Engineer: The target is a MazG-like family protein from Carboxydocella: MNKEDLLNETMASLAEYLPKLIAGCQKIAEQFHTADEASAMQLLPAAIEGLEWVITAVSELQKFGLLTEIDPSKLTMHFSELESALANRDYILLGDLLEYEIVPVLEEWLDN

The starting nanobody, numbered sequentially along its chain, is: QVQLQESGGGLVQPGGSLRLSCAASGRTVSNSSMSWFRQAPGKEREFVAVATWLTHSAFYADSVQGRFTVSRDDAKNTVYLQMNSLKPEDTAVYYCAIGENRFGDFFDYYWGQGTQVTVSA

A model of the two together, with the target as the first chain:
Amino acid sequence: MNKEDLLNETMASLAEYLPKLIAGCQKIAEQFHTADEASAMQLLPAAIEGLEWVITAVSELQKFGLLTEIDPSKLTMHFSELESALANRDYILLGDLLEYEIVPVLEEWLDN
Amino acid sequence: QVQLQESGGGLVQPGGSLRLSCAASGRTVSNSSMSWFRQAPGKEREFVAVATWLTHSAFYADSVQGRFTVSRDDAKNTVYLQMNSLKPEDTAVYYCAIGENRFGDFFDYYWGQGTQVTVSA
């Protein structure tokens, strides 16, 4: 597979995955906000993996001049806040971070 | 196919320590977050810890925060769970897991076979 085909496949995978990740983050946020913390915690590692994947996919595409108006740091900046909220058992804040900080960034990326 | 094999479980007294290992084969895990879950008898499987690959962060369940440390050795395709100050409630089968999000359902995991940890006086 040549480089151009790989880039096109990565772009297509990103476009297909972002809606799934957004829906997953929204589901987890709702679970935190409705005191279903056990369910939320079961799914949170998959959401974190997905967030890291989209950051890496965007960053790799940018090395080849694609998606240059997207700023991956708008997403990575929230990882320390997630860590702190979890360490403090602040499940409402975890839900808020997912719904009101992370999802809007993902939605912006999807529209590009 | 990725395969995960946990090891290092055993019987330990309260206050003791164990170090679990999870060796991955079938793919390189340097671009994957690696997680630990556990399941006590009669309970649902619960999250324990995750080691991120991109930001090198670690997230822990409330019940193990400050006592457990997750780490990874990407050259060996291995994740570790250092468990200190063990309590009887830590008794469970511990599972290693990797999320597979790109080609399947959002919340699919590849699971290991599990390793038994028993904390008893």

Analyst: All structures and binding effects here are computed predictions, not measurements.

Engineer: The first round puts alanine in place of Ser33, in the binder's CDR1. What happens?

Analyst: Predicted binding is much stronger, and this becomes the parent sequence. Serine's hydroxyl hydrogen-bonds to the target's Glu49 and Glu52. Alanine gives that up but keeps the backbone bond and close contact with Glu49, while the binder's Ser35 reaches target Pro45. Perhaps the hydroxyl's bonds do not repay the cost of shedding water.

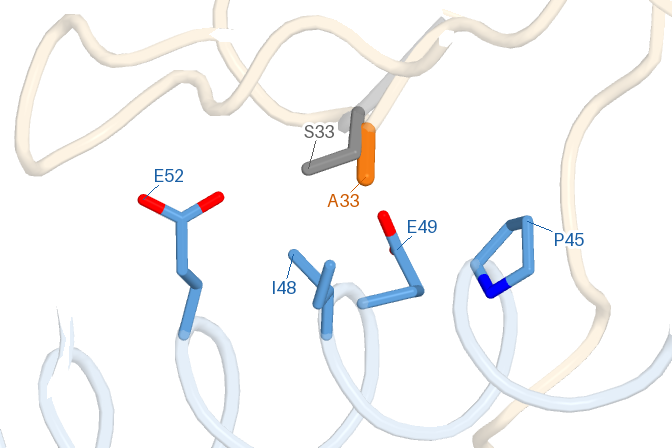
Alanine (orange) in place of Ser33 (gray), with target Pro45, Ile48, Glu49 and Glu52 in blue. In every panel, a dashed line is a polar contact in that particular model; some don't hold up in repeat predictions, and the text doesn't count them.

Engineer: What about leucine in place of Phe107, in CDR3?

Analyst: That is predicted to be harmful, so the parent stays. The ring lies against the target's Lys27 and Leu43, whereas leucine reaches only Leu43.

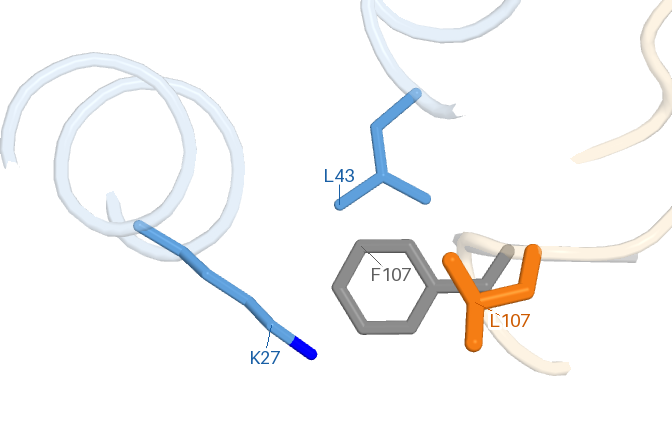
Leucine in place of Phe107, with target Lys27 and Leu43.

Engineer: And alanine in place of Phe107?

Analyst: It is predicted to be helpful and is carried forward. Alanine also touches only target Leu43, so losing Lys27 cannot by itself explain leucine's result. This time the binder's Asn101 gains a backbone hydrogen bond to target Lys20, and its Arg102 meets target Tyr17. The small side chain may let CDR3 settle differently.

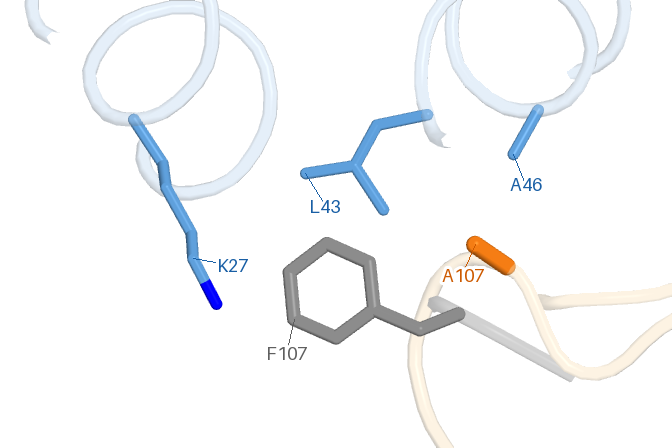
Alanine in place of Phe107, with target Lys27, Leu43 and Ala46.

Engineer: Next is phenylalanine in place of Tyr109, in CDR3.

Analyst: Predicted binding is weaker, and tyrosine stays. Either ring rests on the target's Pro45 and Ala46, but only tyrosine can hydrogen-bond to the backbone of Gln42 and Ala46. Its hydroxyl probably anchors the loop, since the binder's Asn101 and Ala107 lose contacts too.

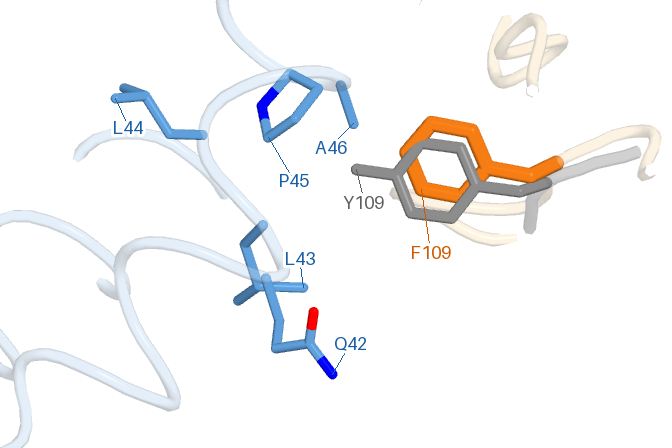
Phenylalanine in place of Tyr109, with target Gln42, Pro45 and Ala46.

Engineer: Suppose phenylalanine in place of Tyr109 comes with histidine in place of Phe59, in CDR2?

Analyst: The pair is predicted to be harmful and is dropped. The hydroxyl's bonds are again missing. Histidine, more polar than phenylalanine, keeps the target's Glu83 and Leu86 and adds Ala87, but leaves the hydrophobic Ile48, Phe79 and Leu82. Its own effect is unclear, because the other mutation is already unfavorable alone.

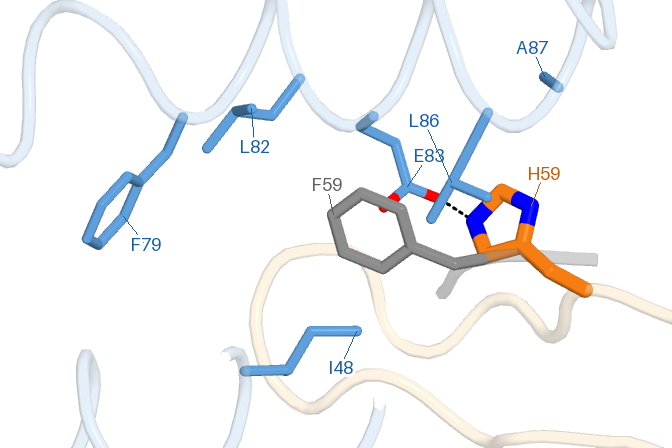
Histidine in place of Phe59, with target Ile48, Phe79, Leu82, Glu83, Leu86 and Ala87.

Engineer: How does isoleucine in place of Thr55, in CDR2, fare?

Analyst: Predicted binding is far weaker, so the parent is unchanged. Threonine touches target Phe79 and makes a backbone hydrogen bond to Glu52. Isoleucine instead meets the target's Ile48, Leu82 and Glu83, while the binder's Phe59 loses Ile48 and Leu82. The two side chains seem to compete for one hydrophobic patch.

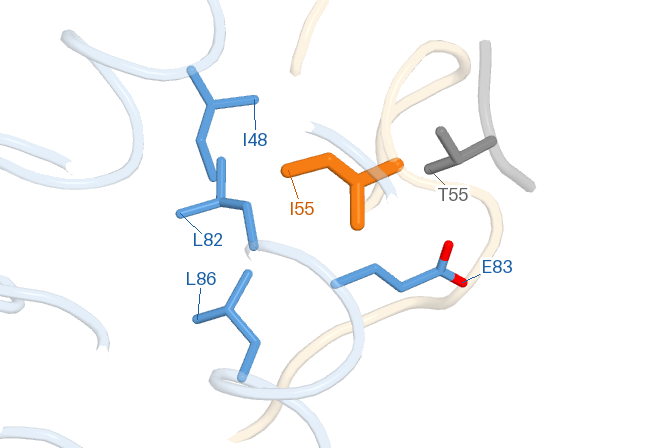
Isoleucine in place of Thr55, the old binder overlaid on the new pose, with target Ile48, Leu82, Glu83 and Leu86.

Engineer: Now take isoleucine in place of Ser57, in CDR2, with leucine in place of Gly99, in CDR3.

Analyst: Together they are predicted to be harmless, but bring no gain and are not kept. Isoleucine trades serine's hydrogen bond to target Glu83 for nonpolar contact with it. Leucine reaches target Ala46, where glycine only grazes Glu49. The binder's Ser35 and Phe37 lose target Pro45, so gains and losses may cancel.

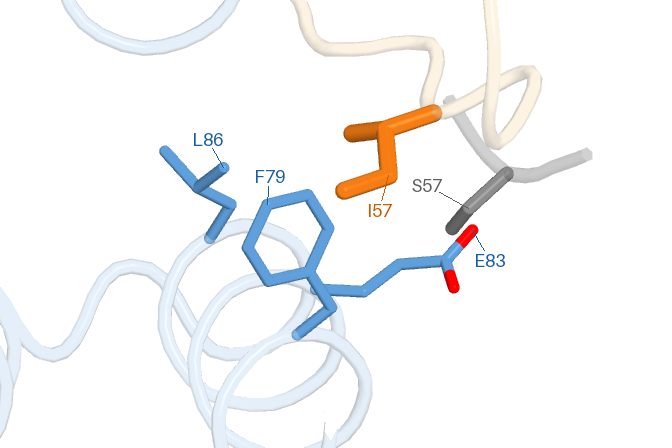
Isoleucine in place of Ser57, with target Phe79, Glu83 and Leu86.

Engineer: What of tryptophan in place of Thr55, plus glutamine in place of Asn101 in CDR3?

Analyst: Predicted binding weakens, and neither is kept. Tryptophan covers the target's Ile48, Phe79 and Leu82, but the backbone bond to Glu52 goes and the binder's Phe59 again loses Leu82. Glutamine swaps asparagine's hydrogen bonds to the target's Tyr17, Lys20 and Ala46 for one to Glu49. Either mutation could be responsible.

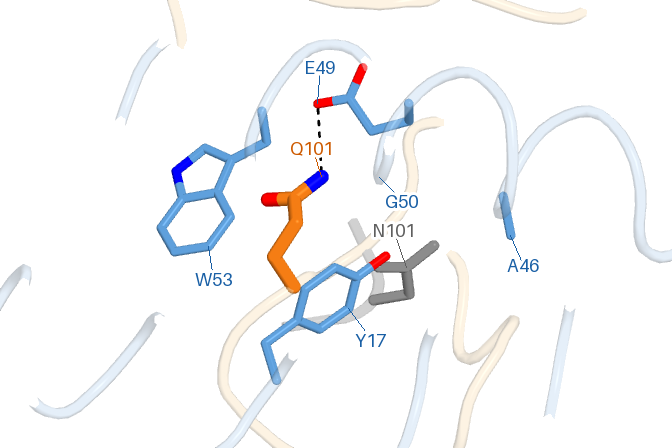
Glutamine in place of Asn101, with target Tyr17, Ala46, Glu49 and Trp53.

Engineer: And leucine in place of Phe59?

Analyst: Predicted binding is about the same, so phenylalanine stays. Leucine keeps the target's Ile48, Glu83 and Leu86 but loses Phe79 and Leu82, while the binder's Val50 gains Ile48. A hydrophobic side chain apparently serves here without being aromatic.

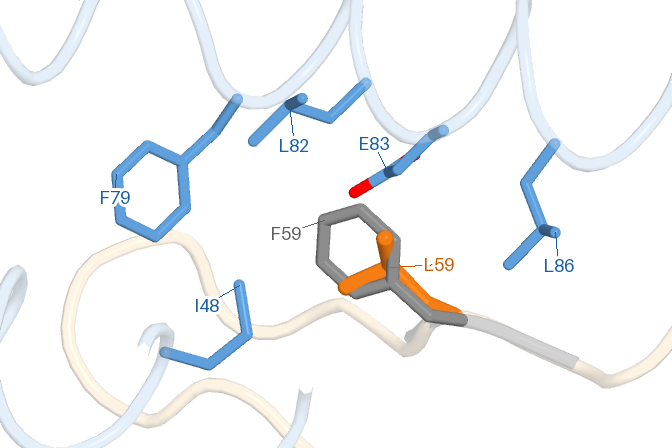
Leucine in place of Phe59, with target Ile48, Phe79, Leu82, Glu83 and Leu86.

Engineer: What does aspartate in place of Thr55 do?

Analyst: It is predicted to be harmless, though not adopted. It loses target Phe79 and the backbone bond to Glu52, and puts a negative charge near that glutamate. The contacts do not explain this tolerance, but it suggests that losing that bond is not isoleucine's main problem.

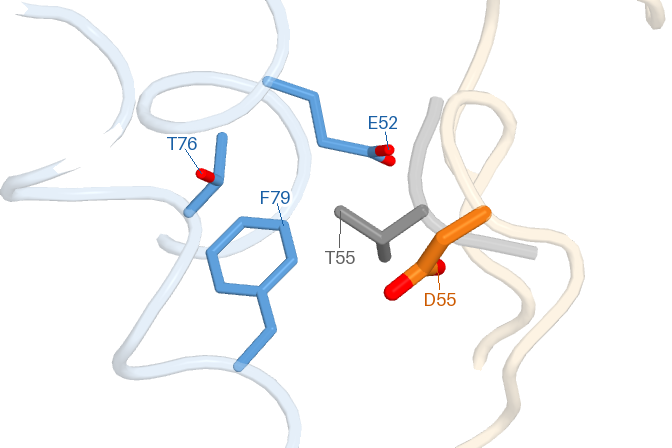
Aspartate in place of Thr55, with target Glu52, Thr76 and Phe79.

Engineer: This round has leucine in place of Ser35, in CDR1.

Analyst: The mutation is predicted to be harmful and is discarded. Leucine keeps serine's contact with target Pro45 and adds Glu49, yet the binder's Ala33 loses its backbone bond to Glu49, Phe37 loses target Gln42, and Val50 loses Pro45. The extra bulk probably pushes these neighbors away.

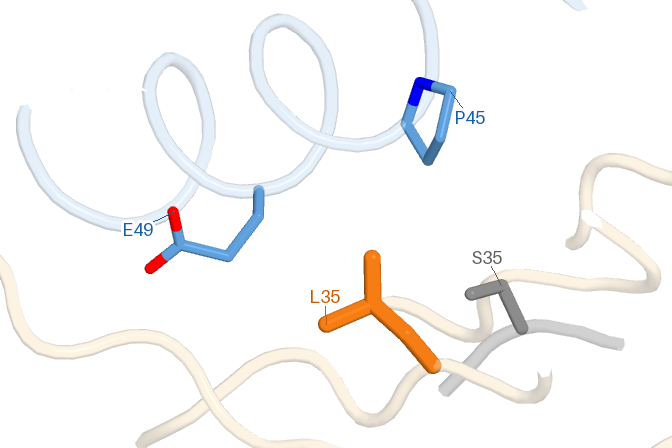
Leucine in place of Ser35, with target Pro45 and Glu49.

Engineer: How about alanine in place of Thr55?

Analyst: Predicted binding is essentially unchanged, and the parent stands. Alanine preserves both the backbone bond to target Glu52 and the contact with Phe79. Threonine's hydroxyl therefore looks dispensable, and the position seems to tolerate small side chains better than large hydrophobic ones.

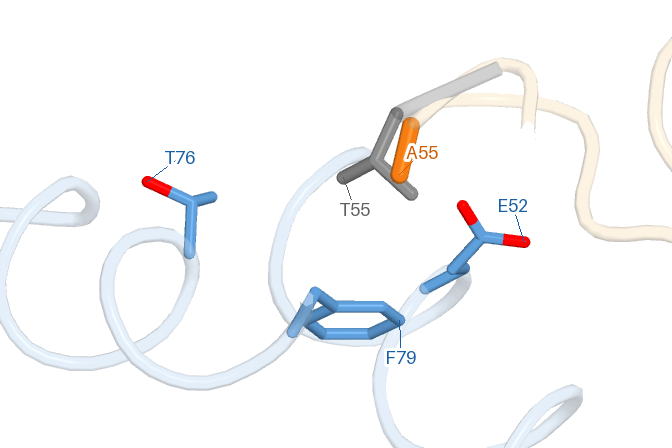
Alanine in place of Thr55, with target Glu52, Thr76 and Phe79.

Engineer: Consider tyrosine in place of Ser32, in CDR1, together with arginine in place of Ser57.

Analyst: Predicted binding is stronger, and both enter the parent sequence. Tyrosine lies against target Glu49, which serine hardly reaches. Arginine turns a hydrogen bond with target Glu83 into a salt bridge and stretches along Phe79 and Ser80. Added surface and complementary charge could both contribute, and neither mutation is tried alone.

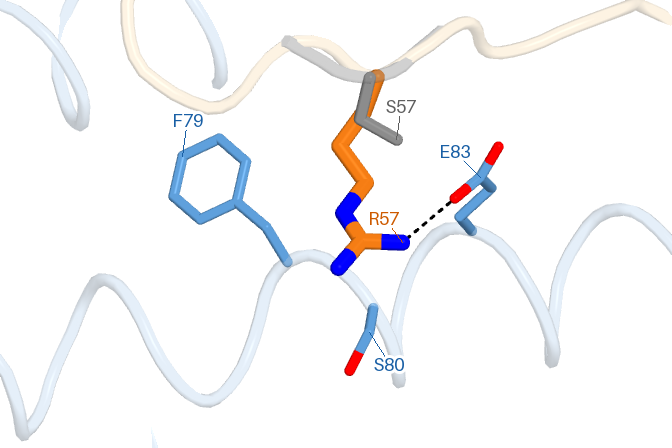
Arginine in place of Ser57, with target Phe79, Ser80 and Glu83.

Engineer: What follows from alanine in place of the binder's Trp53, in CDR2?

Analyst: It is predicted to be harmful, so tryptophan remains. The indole lies against the target's Glu52 and Thr56 and hydrogen-bonds to Glu52. Alanine keeps only the backbone bond, and the binder's Ala33 loses its bond to target Glu49. The ring likely steadies both loops.

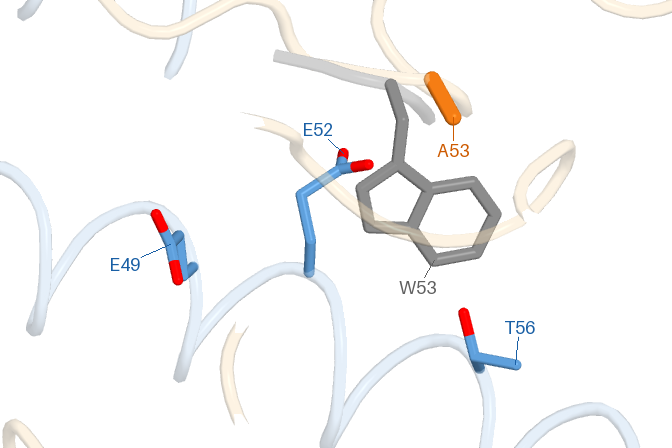
Alanine in place of binder Trp53, with target Glu49, Glu52 and Thr56.

Engineer: And leucine in place of Gly99 on its own?

Analyst: Predicted binding holds about level, and glycine stays. Leucine adds contact with the target's Ala46 and Glu49, and the binder's Arg102 forms a salt bridge with Glu49. However, Arg102 leaves target Tyr17 and the binder's Gly104 loses its backbone bond to target Lys20, which looks like an even trade.

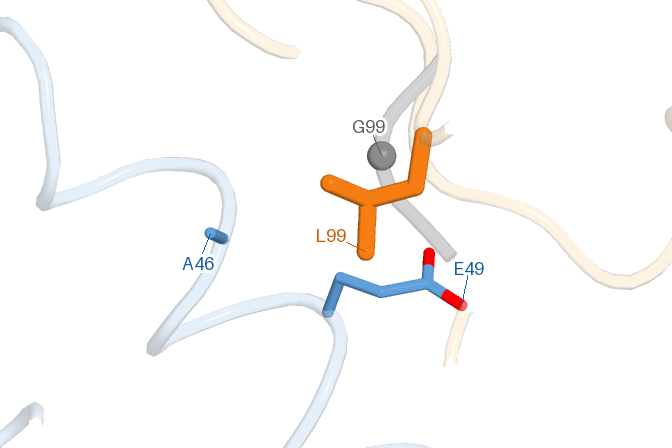
Leucine in place of Gly99, with target Ala46 and Glu49.

Engineer: Then comes serine in place of Asp105, in CDR3.

Analyst: That is predicted to be harmless, and the parent is retained. Neither side chain makes lasting contact with the target, which probably explains why removing the charge matters little.

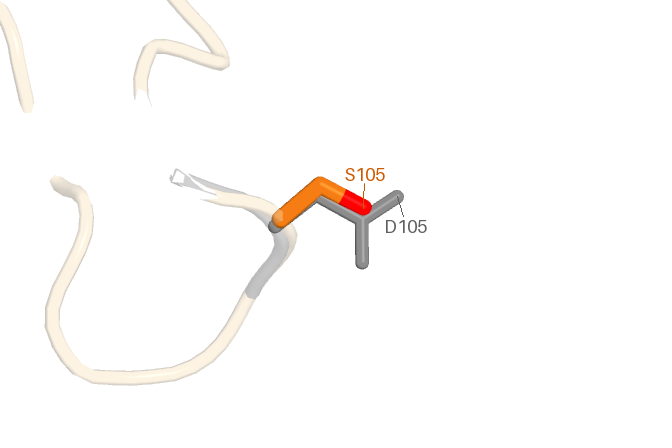
Serine in place of Asp105, with no target residue near enough to draw.

Engineer: What about aspartate in place of Arg102, in CDR3, with phenylalanine in place of Tyr109?

Analyst: Predicted binding is much weaker, and both are dropped. Arginine lies against the target's aromatic Tyr17 and Trp53, whereas the short, negative aspartate finds no steady partner. Tyrosine's bonds to the target backbone vanish too, despite which the binder's Asp105 gains a salt bridge with target Lys20. The drop exceeds that seen earlier with phenylalanine alone, suggesting that arginine matters, although the parent differs.

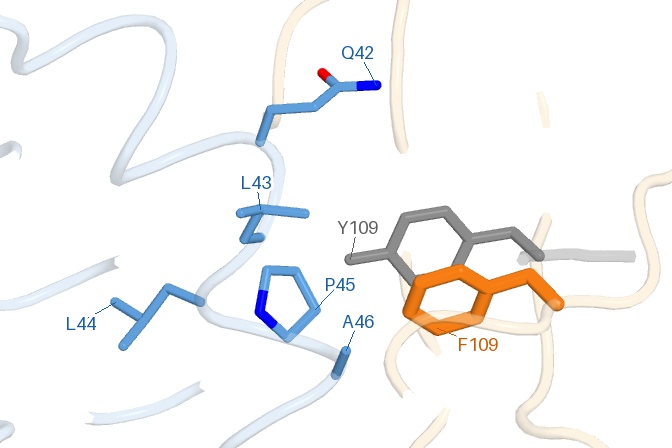
Phenylalanine in place of Tyr109, with target Gln42, Pro45 and Ala46.

Engineer: Which design comes out best overall?

Analyst: The one with Tyr32, Ala33, Arg57 and Ala107. Its modelled interface is confident, and its predicted binding is far stronger than the starting design's: QVQLQESGGGLVQPGGSLRLSCAASGRTVSNYAMSWFRQAPGKEREFVAVATWLTHRAFYADSVQGRFTVSRDDAKNTVYLQMNSLKPEDTAVYYCAIGENRFGDFADYYWGQGTQVTVSA

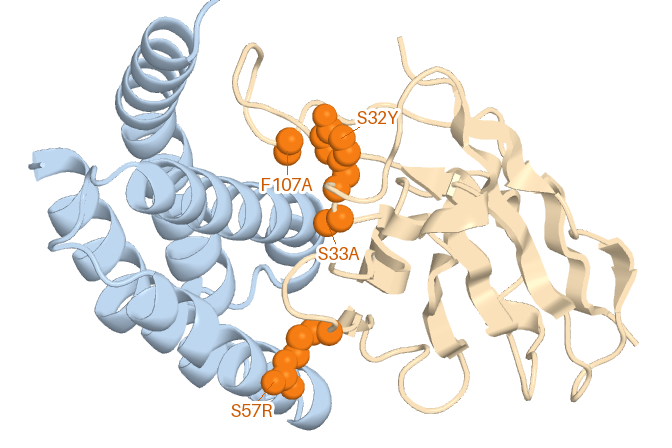
The final complex, target pale blue and binder pale orange, with the changed side chains as orange spheres.

Engineer: So what does this target want from a binder?

Analyst: Around the target's Glu49 and Glu52, the predictions favor backbone hydrogen bonds from binder positions 33 and 53 to 55, with alanine at 33 and tryptophan at 53. Tyr32 and Arg57 are favored as a pair, the arginine matching target Glu83. The target's Ile48 and Leu86 suit a hydrophobic residue at binder position 59, while framework Phe37 and Phe47 cover target Pro45.

In CDR3, the predictions favor Tyr109 for its bonds to the target backbone, alanine at 107, and probably Arg102 against the target's Tyr17 and Trp53. Binder Phe106 rests near target Leu21 and Gly24, though it is never varied. The things to avoid are bulk at binder position 35, large hydrophobic side chains at 55, leucine at 107, and removing the ring at 53 or the hydroxyl at 109.